# Mutations in an antibody Fv against Cx9C motif-containing protein 4

The target was Cx9C motif-containing protein 4 from Mesangiospermae: MAQASKEPCKKEACDIQACLSKNNFIPQKCLKVIELLDSCCAKCDYNSTHCASLSGLLKQKPKR

The starting Fv, numbered sequentially along each chain, was: VH: EVQLVQSGAEVKKPGSSVKVSCKASGYTFTRRGISWVRQAPGQGLEWMGEIEPEDGDTYYAQKFQGRVTITADESTSTAYMELSSLRSEDTAVYYCARLFGTFIPVPDYWGQGTLVTVSS VL: NFMLTQPHSVSESPGKTVTISCTRSSGDIDLGTVQWYQQRPGSAPTTVIYRYDQRFSGVPDRFSGSIDSSSNSASLTISGLKTEDEADYYCQSYDVINGVLVFGGGTKLTVL

The predicted pose of the binder on its target:
């Protein structure tokens, strides 16, 4: 889908903020919308301010 | 065009180490992770570990923890996988694969594979 | 960690439809995505389906993916089978909790 702005992934970022607000900011309840943002960001090579501003959520996986 | 080109086949003795290279082209190397997957003769695909080249963060399968080291050289767009203390059951084709996504990494483009034979 | 179980082999005639299953042993199939890879003998795997049902670039529309939450499984469906579809097929998912990639055992598809 073409976005109205020149910044891709705005909808996906907005969906995450909505999900977090609804779920007391518990990311584990929002894994599917985080996945959708990750997919969108990967398609644009992470070249969006929406991908940068939410990068902490995208890198939430266990370290060694 | 995305390409992952791996180093050539190797024959190794038990107890030694092997280091396989994976040179990436056609995309921004630091923006995508690299995963390593092996396949023993007649067997399925087995995940070994991955690296996020921008941060240098590595993640290893429990089976290989302590024996595998995955590195990346940003200046040459090359990832490396080193497996130590080789045994005959480590005989396999070793693949690198580029990862799509960060939160849920997905192998999308694969190298041609590197046969490593471990024999006494 | 969870396991992904595939049938060892499936076979079907040209022009027919085959379905290859991929059952997740624990946790939900709809978390961690599901990919399908095709591997011909002597070749590296190639991506057929990513994120459950999305065809990779250049993949014919006779390949489709789906999931079934009630059986906790994913399926690769190939309609209009061609002899060139004869290959090994692997499903793959990601364990979001433990941060590991998980592959199914693989299915040999024979087109007779």
């Amino acid at each position: 889908m073409a976005q109205a702005s020149k910044e891709p992934c705005k909808k996906e970022a907005c969906d995450i903020q909505a999900c977090l607000s609804k779920n007391n900011f518990i990311p584990q309840k929002c894994l599917k919308v985080i996945e959708l943002l990750d997919s969108c960001c990967a398609k644009c090579d992470y070249n969006s301010t929406h991908c940068a501003s939410l990068s902490g959520l995208l890198k939430q996986k266990p370290k060694r | 065009e995305v390409q992952l080109v791996q180093s050539g086949a190797e024959v190794k003795k038990p107890g030694s180490s092997v280091k396989v290279s994976c040179k990436a082209s056609g995309y921004t190397f630091t923006r995508r992770g690299i995963s390593w997957v092996r396949q023993a003769p007649g067997q399925g695909l087995e995940w070994m570990g991955e690296i996020e080249p921008e941060d240098g963060d590595t993640y290893y399968a429990q089976k290989f923890q302590g024996r595998v080291t995955i590195t990346a050289d940003e200046s040459t767009s090359t990832a490396y996988m080193e497996l130590s203390s080789l045994r005959s059951e480590d005989t396999a084709v070793y693949y690198c694969a580029r990862l799509f996504g960060t939160f849920i990494p997905v192998p999308d483009y694969w190298g041609q594979g590197t046969l490593v034979t471990v024999s006494s | 960690n969870f396991m992904l179980t595939q049938p060892h082999s499936v076979s079907e005639s040209p022009g027919k439809t085959v379905t290859i299953s991929c059952t997740r042993s624990s946790g939900d199939i709809d978390l961690g995505t599901v990919q399908w890879y095709q591997q011909r003998p002597g070749s590296a795997p190639t991506t057929v389906i990513y994120r459950y049902d999305q065809r990779f670039s250049g993949v014919p529309d006779r390949f489709s993916g789906s999931i079934d939450s009630s059986s906790n499984s994913a399926s690769l469906t190939i309609s209009g089978l061609k002899t060139e579809d004869e290959a090994d097929y692997y499903c793959q998912s990601y364990d979001v909790i433990n941060g590991v990639l998980v592959f199914g055992g693989g299915t040999k598809l024979t087109v007779l």

All structures and effects on binding were predicted by computation, and none was measured.

Step 1. The modeled complex suggested that mutating heavy-chain glutamate 52 to aspartate tightened binding relative to the starting Fv. Glu52 had formed a salt bridge with target Lys61, whereas the shorter Asp52 only grazed target Lys59. However, heavy-chain Glu54 gained a salt bridge to Lys59 and light-chain Tyr94 a hydrogen bond to Lys61, so the benefit may have come from better pairing around both lysines. This variant became the parent sequence.

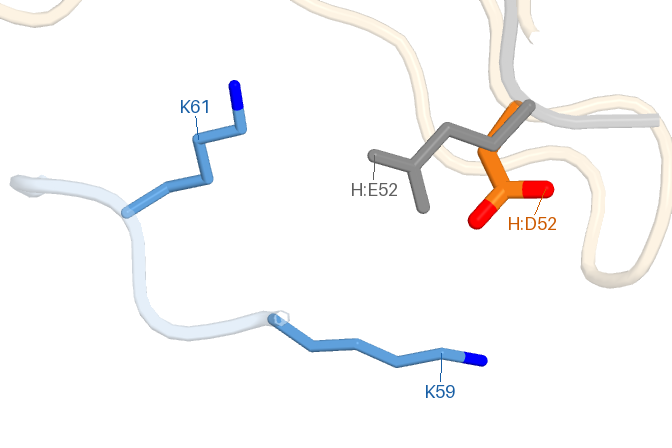
Heavy-chain glutamate 52 (gray) to aspartate (orange), with target Lys59 and Lys61 (blue). In every panel, a dashed line is a polar contact in that particular model; only those that persist from model to model count as bonds in the text.

Step 2. For heavy-chain phenylalanine 103 to isoleucine, the predicted effect on binding was neutral. Phe103, in CDR-H3, had lain against target Leu31, Ile34, Glu35, Asp38, Leu58 and Gln60. Isoleucine covered less of this patch and lost a backbone hydrogen bond to Leu58, but kept the one to Asp38 and reached target Leu54. Either hydrophobic side chain apparently suited this helical surface, and the parent sequence kept phenylalanine.

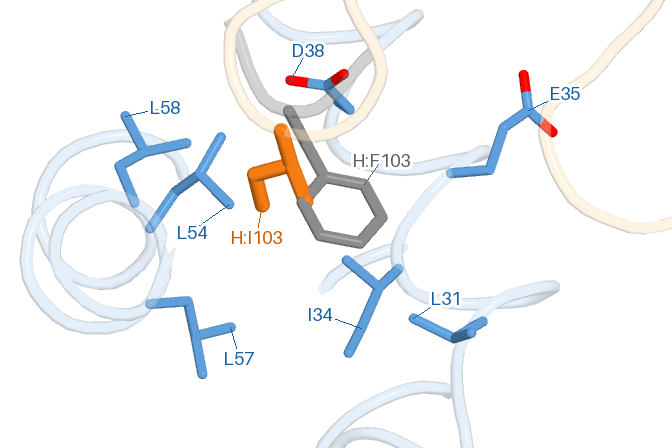
Heavy-chain phenylalanine 103 to isoleucine, with target residues including Leu31, Ile34, Asp38, Leu54 and Leu58.

Step 3. The prediction for heavy-chain arginine 32 to leucine was poorer binding. Arg32, in CDR-H1, had made a salt bridge with target Asp45 and a hydrogen bond to the backbone of target Ala42. Leucine rested against target Tyr46, but its nonpolar side chain could replace neither bond, which probably explained the loss. The mutation was discarded.

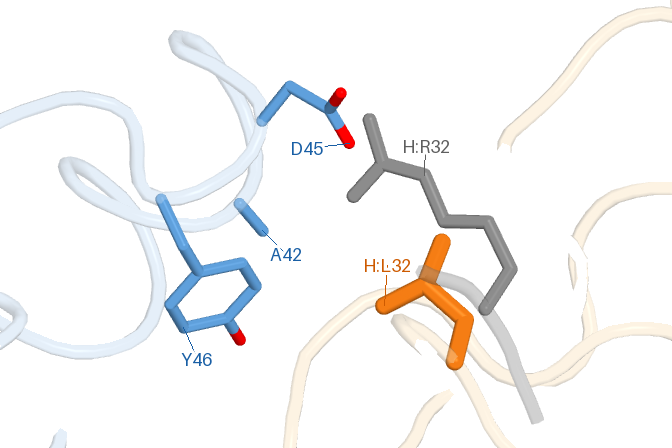
Heavy-chain arginine 32 to leucine, with target Ala42, Asp45 and Tyr46.

Step 4. Light-chain arginine 51 to lysine was a computed gain for binding. In the parent sequence this CDR-L2 arginine had hydrogen-bonded to target Ser39, while lysine lay against target Glu35 and formed a salt bridge with it. Light-chain Leu31 also met target Lys32, although heavy-chain Ile104 lost its backbone hydrogen bond to target Asp38. The shorter side chain may have placed its positive charge better for Glu35, and it was carried forward.

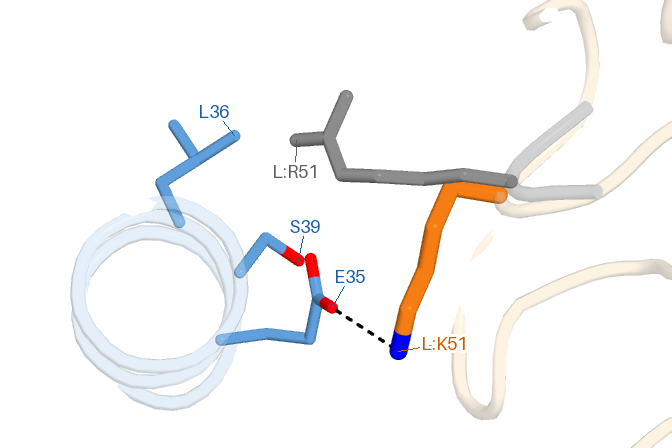
Light-chain arginine 51 to lysine, with target Glu35, Leu36 and Ser39.

Step 5. The model suggested that light-chain isoleucine 97 to aspartate did not change binding. Both residues only brushed target Pro62, so this CDR-L3 position seemed too peripheral for the added charge to matter. The parent sequence was retained.

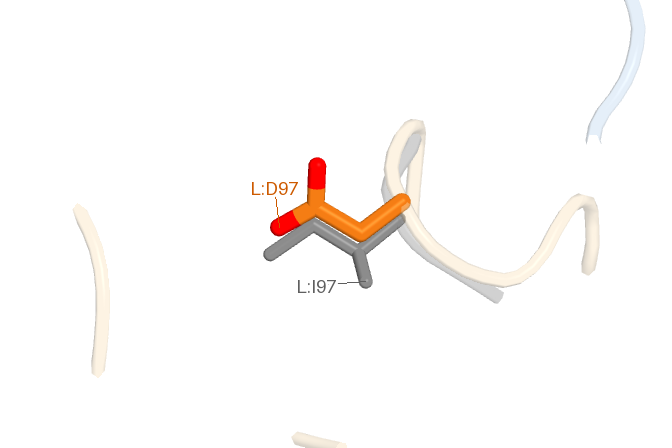
Light-chain isoleucine 97 to aspartate, with no target residue near enough to be drawn.

Step 6. For heavy-chain arginine 32 to histidine, the computed verdict was strongly unfavorable. Histidine made only marginal contact with target Asp45, losing both the salt bridge to it and the hydrogen bond to target Ala42. Heavy-chain Phe100 also lost contact with target Ser39. Being shorter and mostly uncharged, histidine presumably could not stand in for arginine, which was kept.

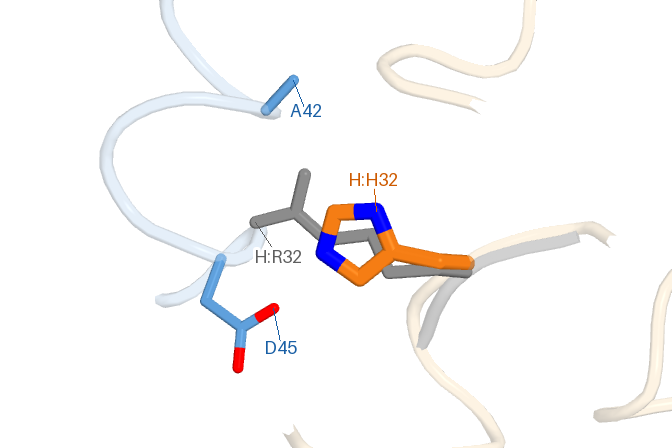
Heavy-chain arginine 32 to histidine, with target Ala42 and Asp45.

Step 7. Heavy-chain threonine 58 to tryptophan, heavy-chain threonine 102 to histidine and light-chain asparagine 98 to phenylalanine together gave improved predicted binding. His102 preserved the backbone hydrogen bonds to target Asp38 and Tyr46 and added packing against Tyr46 and target Lys59, which now formed a salt bridge with heavy-chain Asp52. Trp58, like its predecessor, made no consistent contact, and Phe98 just reached target Pro62. This step alone could not apportion the credit. All three mutations entered the parent sequence.

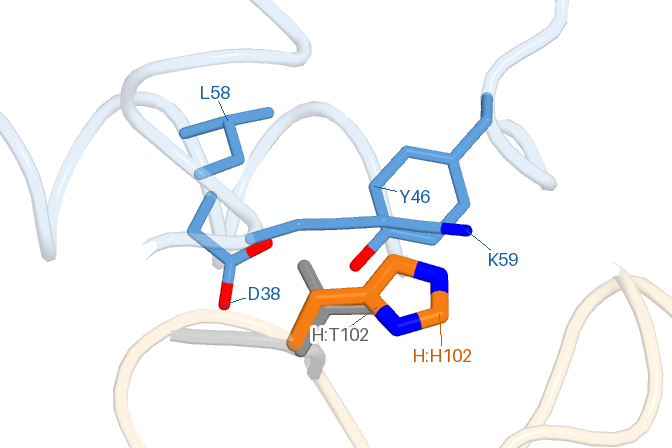
Heavy-chain threonine 102 to histidine, with target Asp38, Tyr46, Leu58 and Lys59.

Step 8. Heavy-chain histidine 102 to threonine was a predicted loss for binding. Threonine added hydrogen bonds to target Asp38 and the backbone of target Leu58, but no longer pressed against target Lys59, whose salt bridge with heavy-chain Asp52 also disappeared. This reversion isolated position 102 and implied that a ring was worth more there than a hydroxyl group's extra bonds. Histidine was retained.

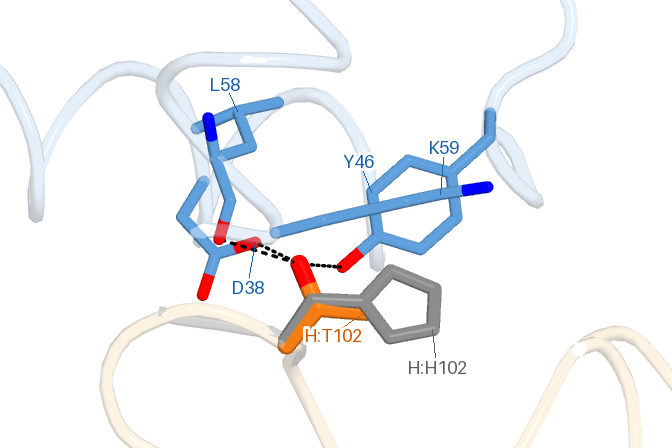
Heavy-chain histidine 102 to threonine, with target Asp38, Tyr46, Leu58 and Lys59.

Step 9. The modeled complex indicated that heavy-chain histidine 102 to tryptophan tightened binding. Both residues made backbone hydrogen bonds to target Asp38 and Tyr46 and lay against target Tyr46 and Lys59, so no new partner explained the gain. The larger indole may have covered the tyrosine ring and the lysine's aliphatic stem more fully, consistent with the ranking of tryptophan over histidine over threonine. Trp102 was carried forward.

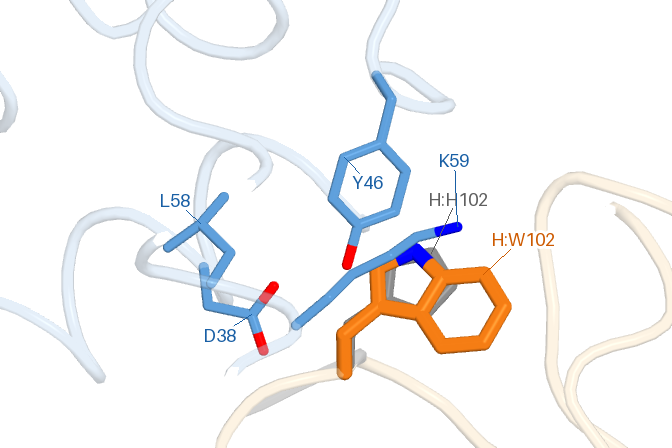
Heavy-chain histidine 102 to tryptophan, with target Asp38, Tyr46, Leu58 and Lys59.

Step 10. For heavy-chain tyrosine 59 to arginine, heavy-chain glycine 101 to proline and light-chain phenylalanine 98 to tyrosine, the prediction was strongly unfavorable. Arg59 traded the tyrosine's contact with target Lys61 for packing and a hydrogen bond at target Pro62, where Tyr98 remained peripheral. Pro101 pressed on target Asp38, which glycine had only skimmed, while heavy-chain Arg32 and Phe100 lost hold of target Ala42 and Lys43, respectively. Proline may have strained CDR-H3, but its effect was not isolated. The set was discarded.

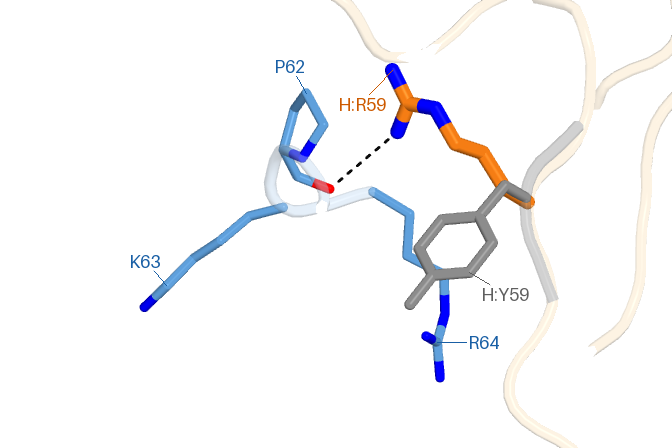
Heavy-chain tyrosine 59 to arginine, with the old binder superimposed on the new pose, beside target Pro62, Lys63 and Arg64.

Step 11. Heavy-chain threonine 28 to histidine left predicted binding unaffected. Both residues sat at the fringe of the interface near target Asp45. Heavy-chain Arg31 gained a salt bridge to that aspartate without evident benefit, and the parent sequence stood.

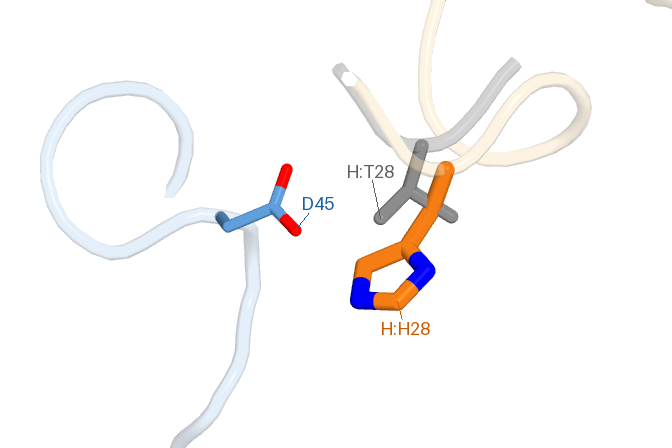
Heavy-chain threonine 28 to histidine, with target Asp45.

Step 12. Heavy-chain phenylalanine 100 to tyrosine was binding-neutral in the model. Phenylalanine had spanned Ser39, Ala42 and Lys43 on a target helix. Tyrosine held only Ala42, but light-chain Lys51 gained a hydrogen bond to Ser39, perhaps offsetting the reduced packing. Phe100 was kept.

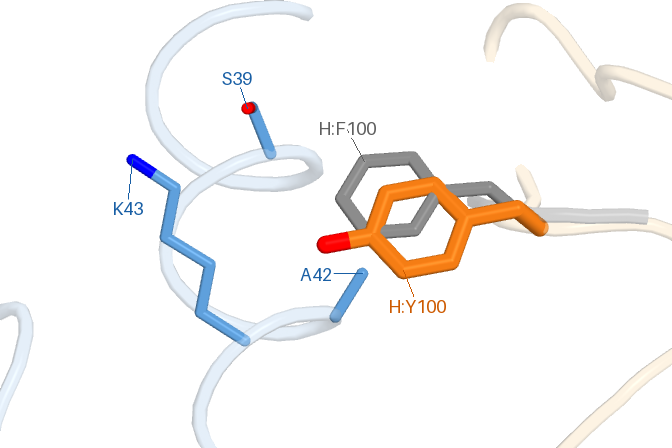
Heavy-chain phenylalanine 100 to tyrosine, with target Ser39, Ala42 and Lys43.

Step 13. The model suggested that heavy-chain arginine 32 to glutamine greatly loosened binding. Glutamine made only glancing contacts with target Ala42, Asp45 and Tyr46, without the arginine's salt bridge or hydrogen bond. A new contact between heavy-chain Trp102 and target Leu58 did not compensate. Together with the leucine and histidine variants, this implied that the site needed arginine's reach and positive charge. The mutation was dropped.

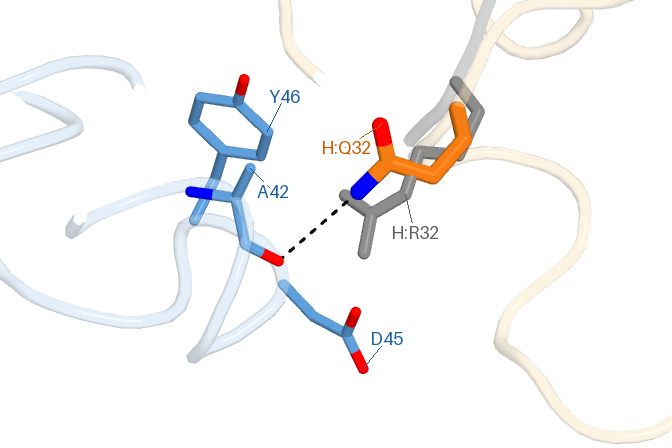
Heavy-chain arginine 32 to glutamine, with target Ala42, Asp45 and Tyr46.

Step 14. For heavy-chain tryptophan 58 to threonine, light-chain tyrosine 94 to glutamate and light-chain phenylalanine 98 to aspartate, the computed verdict was unfavorable. In the parent sequence Trp58 now rested against target Arg64 and made a backbone hydrogen bond to it, and threonine did neither. Glu94 lost the tyrosine's hydrogen bond to target Lys61, while Asp98, like phenylalanine, scarcely met target Pro62. The losses at either Arg64 or Lys61 could have been responsible. None of these mutations was kept.

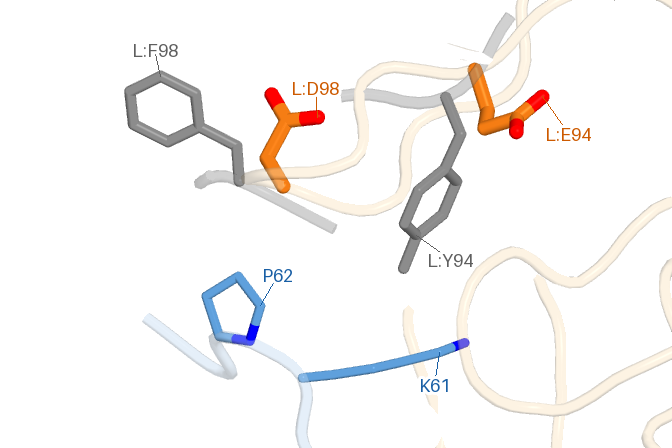
Light-chain tyrosine 94 to glutamate and phenylalanine 98 to aspartate, with target Lys61 and Pro62.

Step 15. The prediction for heavy-chain phenylalanine 100 to leucine, heavy-chain glycine 101 to leucine and light-chain leucine 31 to valine was much poorer binding. Leu100 gave up the ring's packing along the target helix, Leu101 pressed against target Asp38, and Val31 only grazed target Leu31. The Fv shifted, and light-chain Asp30 and Lys51 lost their salt bridges to target Lys32 and Glu35, respectively. As in step 10, crowding at position 101 was a plausible but unproven cause. The parent sequence was retained.

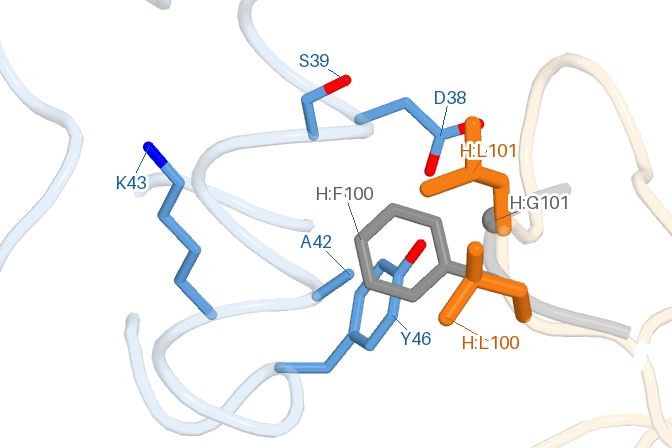
Heavy-chain phenylalanine 100 to leucine and glycine 101 to leucine, with target Asp38, Ser39, Ala42, Lys43 and Tyr46.

Step 16. Heavy-chain arginine 31 to leucine was predicted to be binding-neutral. Leucine stayed against target Asp45 but lost the hydrogen bonds to its backbone and to target Asn47. Those bonds apparently contributed little, unlike those of neighboring heavy-chain Arg32. The mutation was not carried forward.

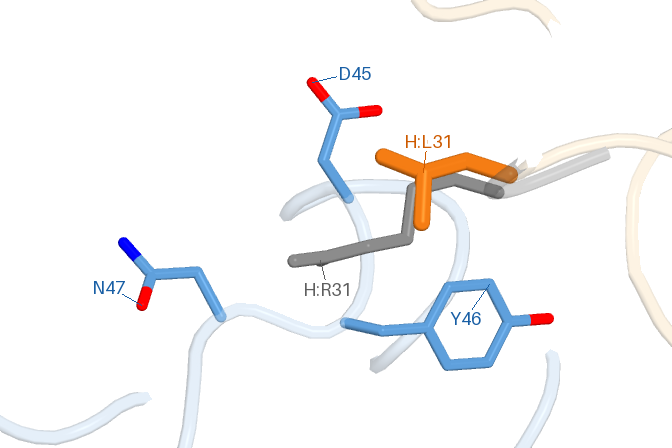
Heavy-chain arginine 31 to leucine, with target Asp45, Tyr46 and Asn47.

Step 17. The modeled complex suggested that the heavy-chain mutations arginine 31 to asparagine, arginine 32 to glutamine and tryptophan 58 to threonine together greatly loosened binding. Asn31 hydrogen-bonded to target Asp45 but no longer reached target Asn47, Gln32 lost the bonds to target Ala42 and Asp45, and Thr58 released target Arg64. Light-chain Tyr94 also lost its bond to target Lys61. Gln32 alone had caused a large loss in step 13 and probably accounted for much of this one. The set was discarded.

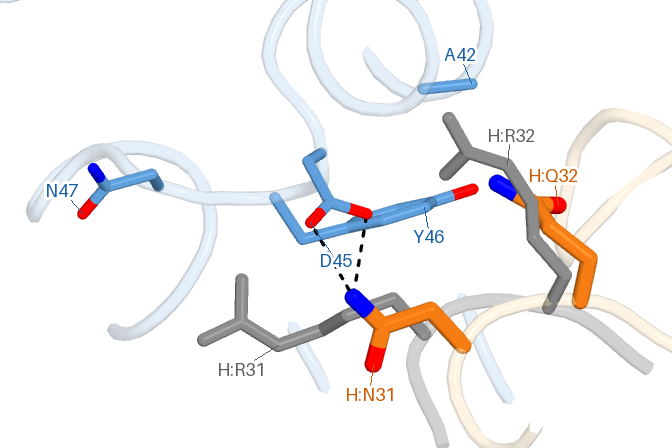
Heavy-chain arginine 31 to asparagine and arginine 32 to glutamine, with target Ala42, Asp45, Tyr46 and Asn47.

The best design was the variant from step 9, with heavy-chain Asp52, Trp58 and Trp102 and light-chain Lys51 and Phe98. Its interface was modeled with confidence, and its predicted binding was far better than that of the starting Fv.

Its sequence was: VH: EVQLVQSGAEVKKPGSSVKVSCKASGYTFTRRGISWVRQAPGQGLEWMGEIDPEDGDWYYAQKFQGRVTITADESTSTAYMELSSLRSEDTAVYYCARLFGWFIPVPDYWGQGTLVTVSS VL: NFMLTQPHSVSESPGKTVTISCTRSSGDIDLGTVQWYQQRPGSAPTTVIYKYDQRFSGVPDRFSGSIDSSSNSASLTISGLKTEDEADYYCQSYDVIFGVLVFGGGTKLTVL

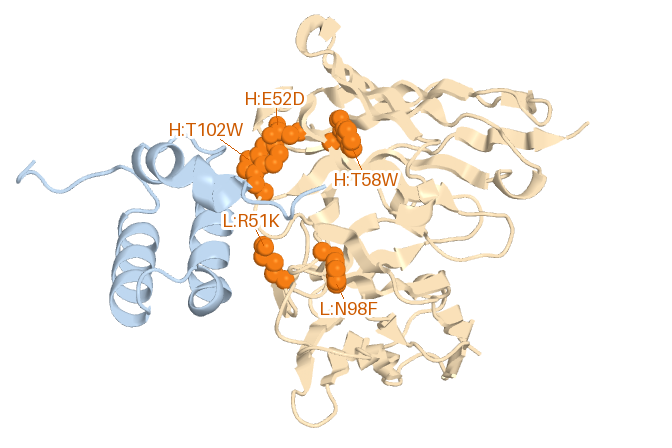
The final complex, with the target in pale blue, the Fv in pale orange and side chains that differ from the start as orange spheres.

Against this target, the predictions favored a hydrophobic CDR-H3 whose backbone bonded to target Asp38. In the heavy chain, this meant a large aromatic residue at 102 against target Tyr46 and Lys59, phenylalanine or isoleucine at 103 near target Ile34, and phenylalanine or tyrosine at 100 over target Ala42. Around that core they favored complementary charges: heavy-chain Arg32 for target Asp45, light-chain Lys51 for target Glu35, and heavy-chain Glu50, Asp52, Glu54 and Asp57 for the target's Lys59, Lys61 and Arg64.

The predictions argued most clearly against shorter, uncharged replacements for heavy-chain Arg32. They also disfavored enlarging heavy-chain Gly101 or removing heavy-chain Trp58 and light-chain Tyr94, although that evidence came only from combined mutations. Heavy-chain positions 28 and 31 and light-chain position 97 tolerated the substitutions tried.